# Mutations in a minibinder against a CdiI immunity protein domain

The target was a CdiI immunity protein domain-containing protein from Pseudonocardiaceae.

Target sequence: MTIEHPAELNAIIYALFSAPGLDREAAAGMVKSMLAGQYFLDRPAAYSRAIEQALAQPDPVTAALEPPFSETEVRKFLRLVHEELAKAKPWPATT

Starting binder sequence: NKLTEKEREEIIKIIKKELDKLHIELKKEGAWEGENKSEIVVAMHETLEEILKELGVKFQEDKRIFFKVVSDKIIEYNAEVKRENQ

Predicted complex (target, then binder):
Amino acid sequence: MTIEHPAELNAIIYALFSAPGLDREAAAGMVKSMLAGQYFLDRPAAYSRAIEQALAQPDPVTAALEPPFSETEVRKFLRLVHEELAKAKPWPATT
Amino acid sequence: NKLTEKEREEIIKIIKKELDKLHIELKKEGAWEGENKSEIVVAMHETLEEILKELGVKFQEDKRIFFKVVSDKIIEYNAEVKRENQ
């Protein structure tokens, strides 16, 4: 299931490598970036689904890229991103 | 063992040069289209890690600056591809 959107998840995780912290402000900023469509090229729905699938699986979300945060911290952050993305509905019809 | 500002600038130039080469190669292989488009981040990251390893950059706080360079270059390449496809 996470296999369906591994590149979308990897784009989210890679953005954490330069992040000073994983708070709600950072999650809101990432959603703003998803809506801008410059770094994140897919529709917001694809990122929402990738997050849902990653959180539903026991496999570590940090295994492939190994960002400088713990698995627990990253999973908490993904929940924040998912919440902030839902607040931004309705999502734009275009990228 | 932290990097000086001059060392950072020189490493950034090396990174940008190598990412530009990789971008050209990925475009020739059709990687900016279809199923391969979504793996570009991984390829760019692997290239960065190889450069940092070769140059002996070990500290995470030094590396963070360079990760942002990759993200900024991806934005630049995405914009270039969009112009070419219009």

All structures and binding outcomes described here came from computational prediction, and none was measured.

Mutant 1. The binder carrying p.His45Ile showed poorer predicted binding than the starting design. His45, on the binder's second helix, had rested against target Tyr14, Phe17 and Leu65, and with isoleucine there the binder could not be placed reliably. A branched aliphatic side chain may have been a poor substitute for a flat, polar ring beside these aromatic residues. The starting design remained the current lead.

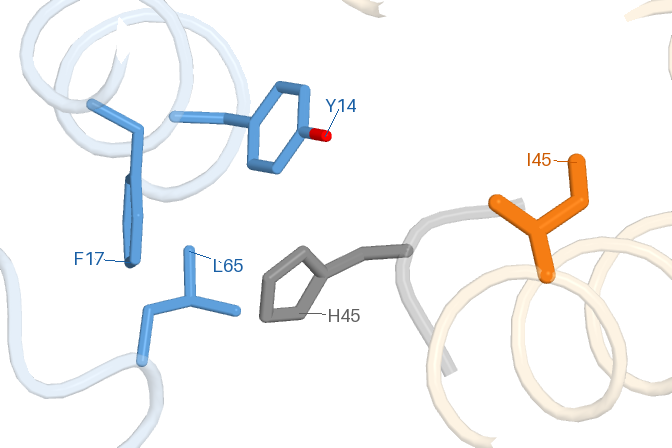
Binder p.His45Ile is overlaid on the earlier pose, with the old side chain in gray, the new one in orange, and target Tyr14, Phe17 and Leu65 in blue. Each close-up shows one of several predicted models, with close polar atoms joined by dashes; the text goes by what most predictions agree on, which may be fewer bonds.

Mutant 2. Given p.Ile74Tyr, the mutant was expected to fall short of the current lead in binding. Ile74, on the binder's third helix, had leaned on target Tyr39, whereas the mutant had no well-defined bound position. Two tyrosines can stack, but only with enough room and a suitable angle, which this site perhaps did not offer.

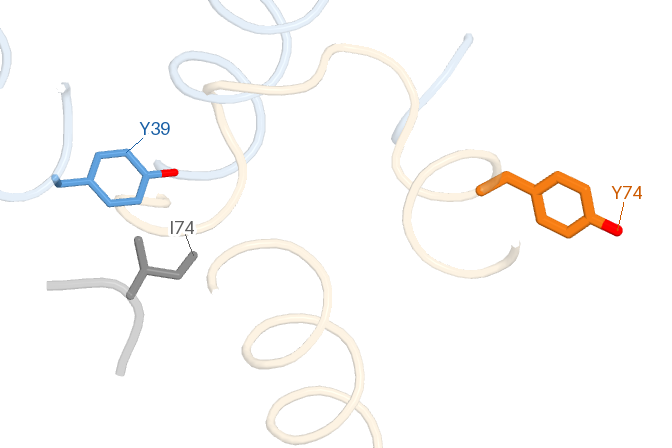
Binder p.Ile74Tyr is overlaid on the earlier pose beside target Tyr39.

Mutant 3. When p.Ile74Arg was introduced into the current lead, predicted binding was weakened. The mutation replaced the hydrophobic partner of target Tyr39 with a long, charged side chain, and no dependable complex emerged. Arginine can lie against an aromatic ring, but its flexibility and need for hydration may have outweighed that attraction.

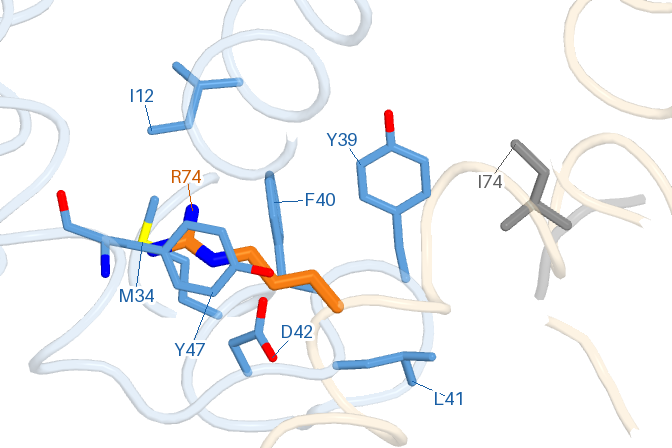
Binder p.Ile74Arg is overlaid on the earlier pose, with target residues including Tyr39, Phe40, Leu41 and Asp42.

Mutant 4. The modeling suggested that p.Ser71Gly loosened binding relative to the current lead. Binder Ser71, one helical turn before Ile74, had also touched target Tyr39, and with glycine the binder's placement became uncertain. Glycine removes the side chain and tends to destabilize helices, so either effect could have contributed.

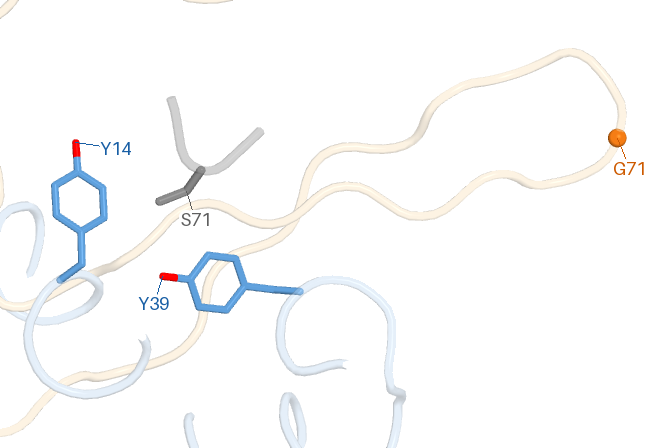
Binder p.Ser71Gly is overlaid on the earlier pose near target Tyr14 and Tyr39.

Mutant 5. According to the prediction, p.Val70Asp would make binding weaker. Val70, on the binder's third helix, had made a nonpolar contact with target Tyr14, and the aspartate mutant found no convincing position. A likely reason was the cost of stripping water from a carboxylate to fit it where valine had been.

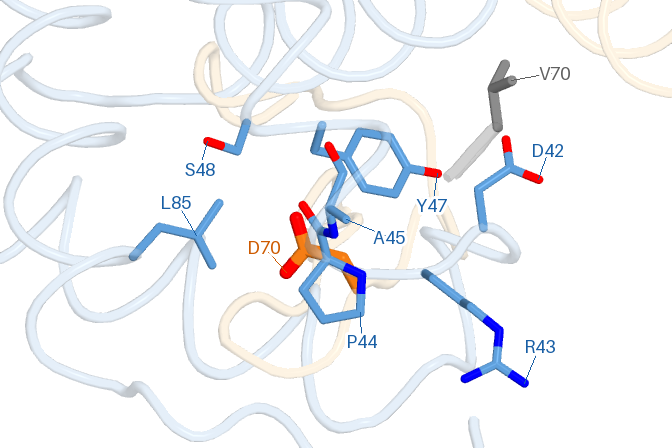
Binder p.Val70Asp is overlaid on the earlier pose, with target residues including Asp42, Arg43 and Tyr47.

Mutant 6. As modeled, the p.Leu48Asp mutant probably bound the target less well. Leu48, on the binder's second helix, had only grazed target Tyr14, yet its replacement left the docking unresolved. So faint a contact hardly explained the loss. Leucine may instead have helped hold the binder's helices together, a job for which aspartate is poorly suited.

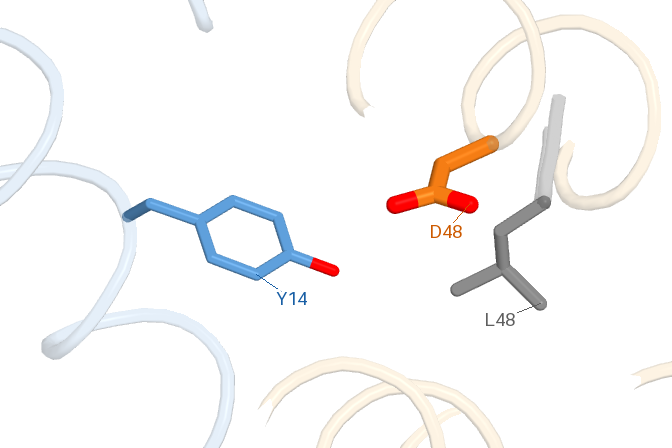
Binder p.Leu48Asp is overlaid on the earlier pose near target Tyr14.

Mutant 7. The p.Lys2Pro mutant showed better predicted binding. Position 2 lay in the loop at the binder's amino terminus, where neither lysine nor proline made lasting contact with the target. Proline restricts the backbone and might have steadied the approach to the first helix, but the contacts offered no explanation. This mutant became the current lead.

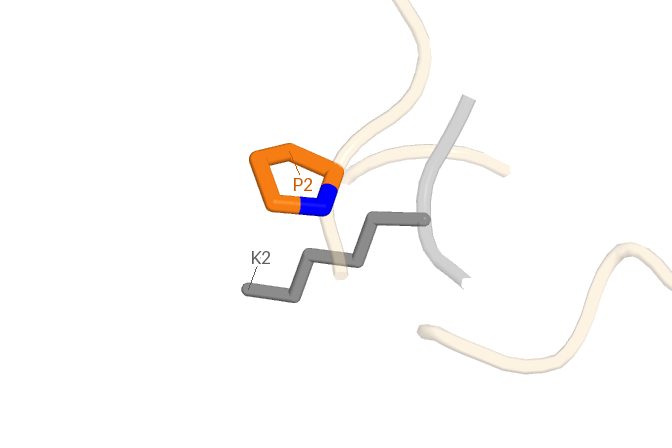
Binder p.Lys2Pro is shown with no target residue close enough to draw.

Mutant 8. With p.Ile74Ala, the binder was expected to fall far short of the current lead in binding. Where isoleucine had reached target Tyr39, alanine offered only a methyl group, and the complex could no longer be modeled with confidence. Since both larger and smaller residues had now fared poorly, the site appeared to need a close fit.

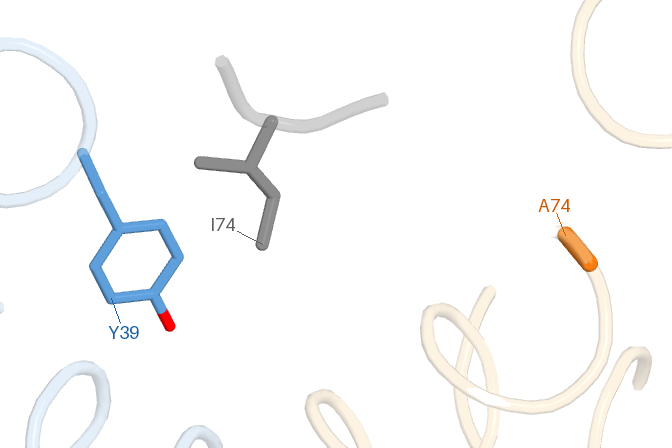
Binder p.Ile74Ala is overlaid on the earlier pose beside target Tyr39.

Mutant 9. Introducing p.Val41Ala into the current lead weakened predicted binding. Val41, on the binder's second helix, had sat against target Tyr14, while alanine kept no consistent target contact. The binder also shifted, and its Arg64 lost a hydrogen bond to the backbone of target Ala19. Valine's bulk may therefore have helped set the angle of the whole binder.

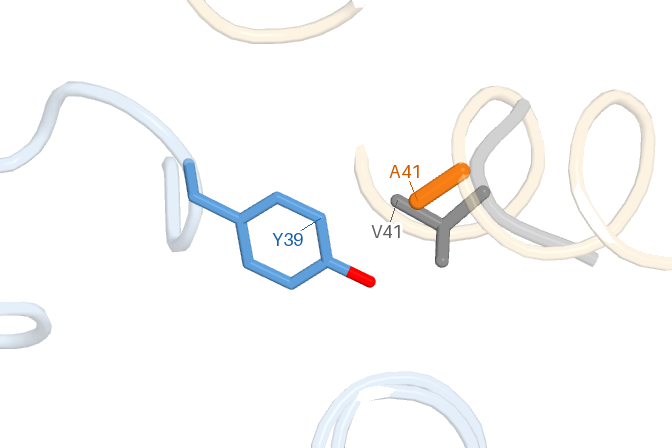
Binder p.Val41Ala is shown near target Tyr39, with the old binder overlaid on the new pose.

Mutant 10. The modeling suggested that p.Ile74Met greatly loosened binding compared with the current lead. Isoleucine's contact with target Tyr39 gave way to an uncertain arrangement of the two proteins. Methionine is hydrophobic and similar in volume, but unbranched and more flexible, which implied that shape mattered here as well as hydrophobicity.

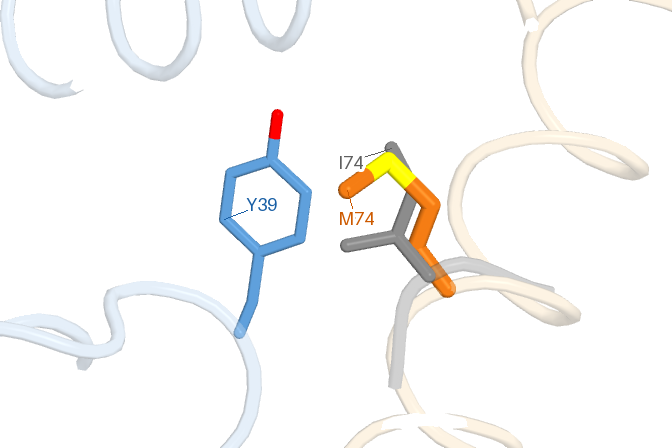
Binder p.Ile74Met is shown beside target Tyr39.

Mutant 11. On this prediction, p.Ser71Asp would make binding much weaker. In the current lead, binder Ser71 only brushed target Tyr14 and Tyr39, and with aspartate no trustworthy placement remained. A larger, charged group may have been hard to accommodate near those rings. Together with the glycine result, this pointed to a preference for a small, neutral side chain.

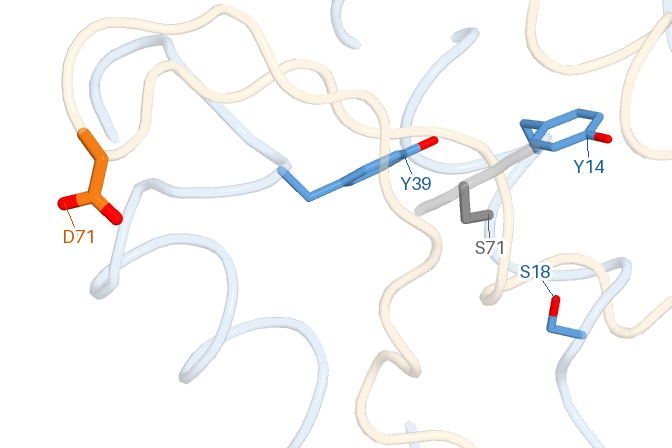
Binder p.Ser71Asp is overlaid on the earlier pose near target Tyr14, Ser18 and Tyr39.

Mutant 12. The p.Val41Lys mutant probably bound worse, judging by the prediction. Valine's contact with target Tyr14 disappeared, and lysine found no stable partner on the target. As the binder moved, its His45 left target Phe17 and its Arg64 lost the hydrogen bond to the backbone of target Ala19. The resemblance to the alanine mutant suggested that losing valine's compact, nonpolar bulk was the shared problem.

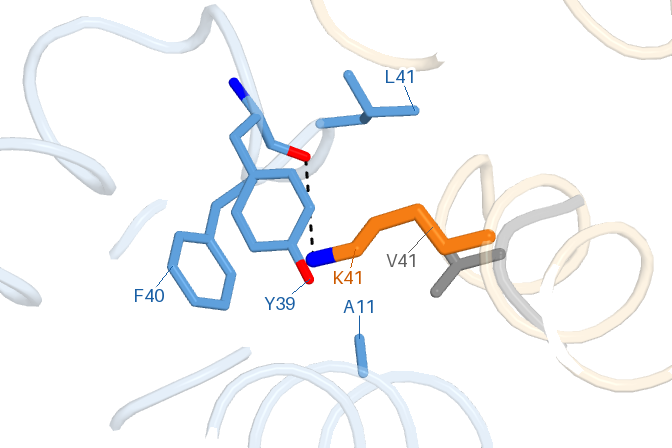
Binder p.Val41Lys is shown with target Ala11, Tyr39, Phe40 and Leu41, with the old binder overlaid on the new pose.

Mutant 13. The p.Lys68Arg mutant showed far poorer predicted binding. Lys68, on the binder's third helix, had made only a glancing contact with target Ser18, yet the arginine mutant could not be docked with any certainty. The positive charge was preserved, though on a broader end group. The contacts did not account for so large an effect.

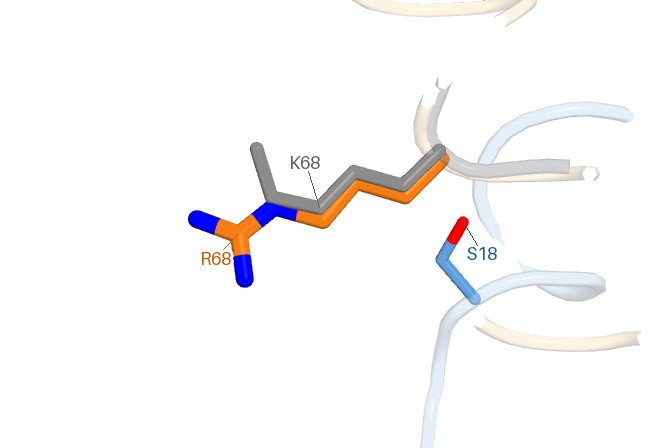
Binder p.Lys68Arg is overlaid on the earlier pose near target Ser18.

Mutant 14. Given p.Asn78Gln, the mutant was expected to bind less well than the current lead. Asn78, on the binder's third helix, had hydrogen-bonded to the backbone of target Gln38 and Tyr39 while resting on target Leu41. Glutamine kept the leucine contact but lost the hydrogen bonds. Its extra methylene probably carried the same amide group out of register with the target's backbone.

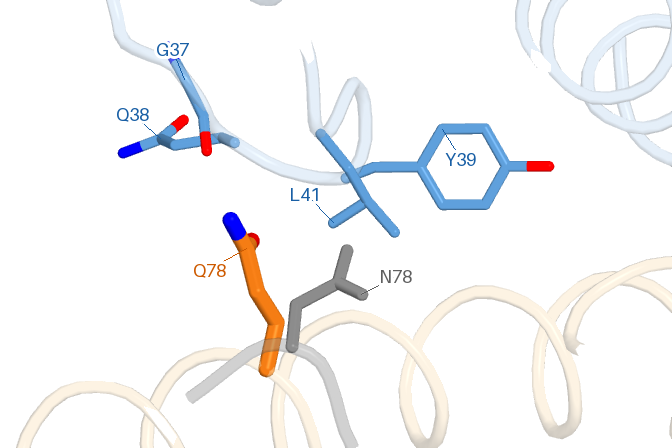
Binder p.Asn78Gln is shown with target Gly37, Gln38, Tyr39 and Leu41.

Mutant 15. When p.His23Asn was introduced into the current lead, predicted binding was greatly improved. Neither residue at this site on the binder's first helix made persistent contact with the target, but the binder settled into a different position. Its Trp32 now met target Leu41, its Ser38 reached target Glu8, and the backbone of its Lys37 hydrogen-bonded to target Asp42. In exchange, binder Val41 left target Tyr14, binder His45 left target Phe17, and binder Arg64 lost its hydrogen bond to the backbone of target Ala19. The same losses had accompanied p.Val41Lys, so the new contacts plausibly made the difference, although how Asn23 brought them about was unclear. This mutant, carrying both Pro2 and Asn23, became the current lead.

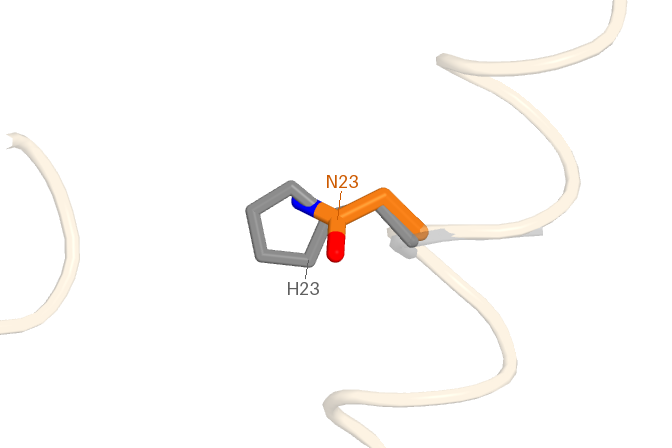
Binder p.His23Asn is shown with the old binder overlaid on the new pose and no target residue close enough to draw.

Mutant 16. The modeled complex suggested that p.Glu39Asp left binding about the same. Glu39, on the binder's second helix, had lain against target Ala7, which the shorter aspartate only skimmed. The charge was unchanged, and the contact with alanine apparently contributed little. The current lead kept Glu39.

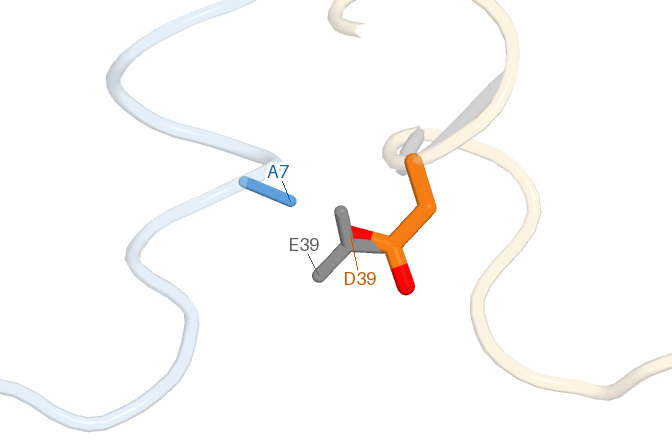
Binder p.Glu39Asp is shown beside target Ala7.

Mutant 17. On this prediction, p.Ile75Lys would make essentially no difference to binding. Ile75, on the binder's third helix, had contacted target Gln38 and Tyr39, and lysine did likewise. Its methylene chain could presumably supply the nonpolar surface while its charged tip stayed in water. The mutation was not carried forward.

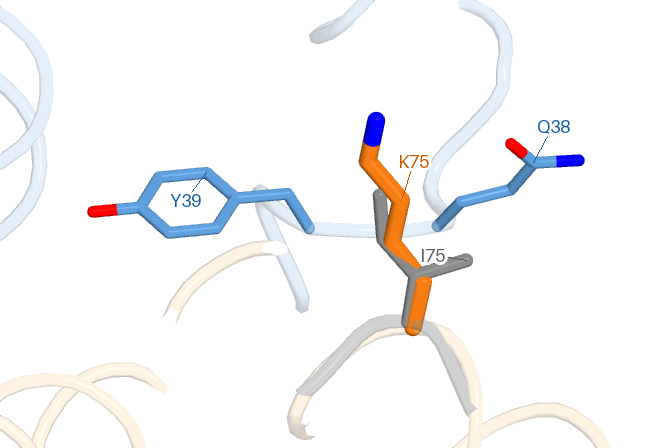
Binder p.Ile75Lys is shown with target Gln38 and Tyr39.

Mutant 18. As modeled, the p.Ile74Asn mutant probably bound far worse. Binder Ile74 had stayed against target Tyr39 after the shift in position, and with asparagine the binder had no clear place on the target. A short, polar amide seemed unable to reproduce isoleucine's branched, nonpolar fit, in keeping with the other substitutions here.

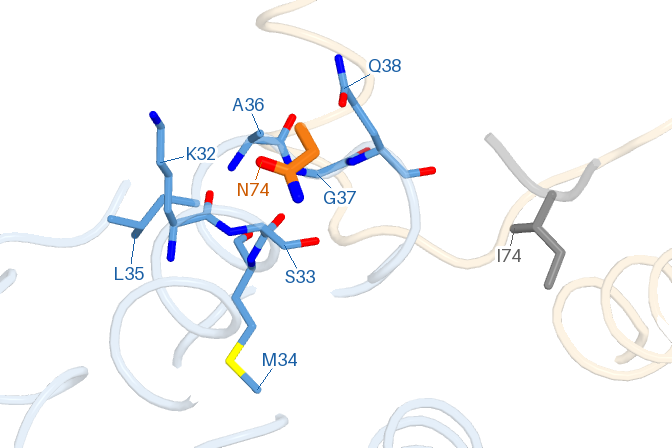
Binder p.Ile74Asn is overlaid on the earlier pose, with target residues Lys32 through Gln38.

Mutant 19. The p.Pro2Lys mutant showed essentially unchanged predicted binding. It restored the binder's original residue, and again neither side chain engaged the target consistently. Proline's earlier advantage was thus not seen once Asn23 was present, so it may have depended on the earlier pose or reflected variability in the prediction. The current lead kept Pro2.

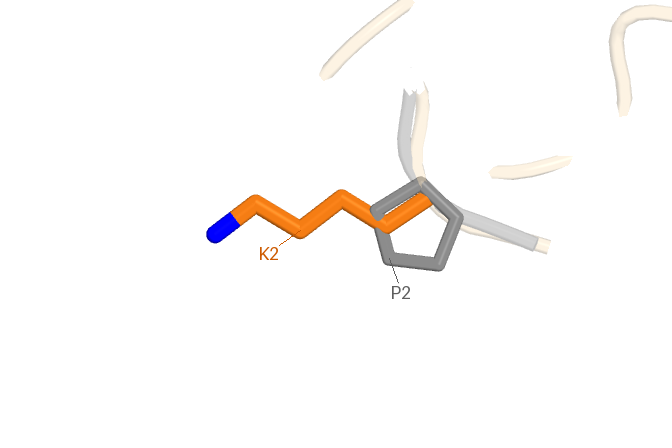
Binder p.Pro2Lys is shown with no target residue close enough to draw.

The best design overall was p.Lys2Pro/p.His23Asn, which had a confidently modeled interface and was predicted to bind far better than the starting design.

Final binder sequence: NPLTEKEREEIIKIIKKELDKLNIELKKEGAWEGENKSEIVVAMHETLEEILKELGVKFQEDKRIFFKVVSDKIIEYNAEVKRENQ

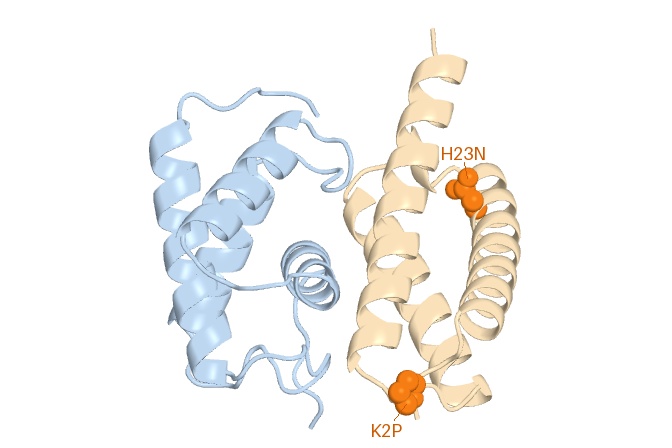
The final complex is shown with the target in pale blue, the binder in pale orange, and the p.Lys2Pro/p.His23Asn side chains as orange spheres.

The predictions favored a binder whose second and third helices covered target Tyr14, Tyr39 and Leu41. The clearest preference was for isoleucine at binder position 74, against target Tyr39, where tyrosine, arginine, alanine, methionine and asparagine all fared worse. Nearby, the binder did best with a small, neutral serine at 71 and with asparagine at 78, whose amide reached the backbone of target Gly37 and Gln38 in the final pose. Compact, nonpolar Val41 and the ring of His45 were also favored, though both were tested only before the binder shifted. In the final complex, binder Val41 met target Ala11, Tyr39 and Leu41, and binder His45 met target Tyr14 and Tyr39.

Other contacts in that complex were never tested by mutation. Binder Ser38 hydrogen-bonded to target Asp42 and Tyr47, the backbone of binder Lys37 to target Asp42, and binder Glu49 to target Tyr14. Binder Trp32 and Ile40 lay against target Leu41, and binder Phe67 against target Tyr14 and Phe17.

Away from the interface, the predictions strongly favored asparagine over histidine at binder position 23, while the case for Pro2 was weaker. They tolerated aspartate at binder position 39 and lysine at 75. They argued against the charged replacements tried at binder positions 41, 48, 70, 71 and 74, against trimming the side chains at 41, 71 and 74, and even against the conservative-looking p.Lys68Arg and p.Asn78Gln.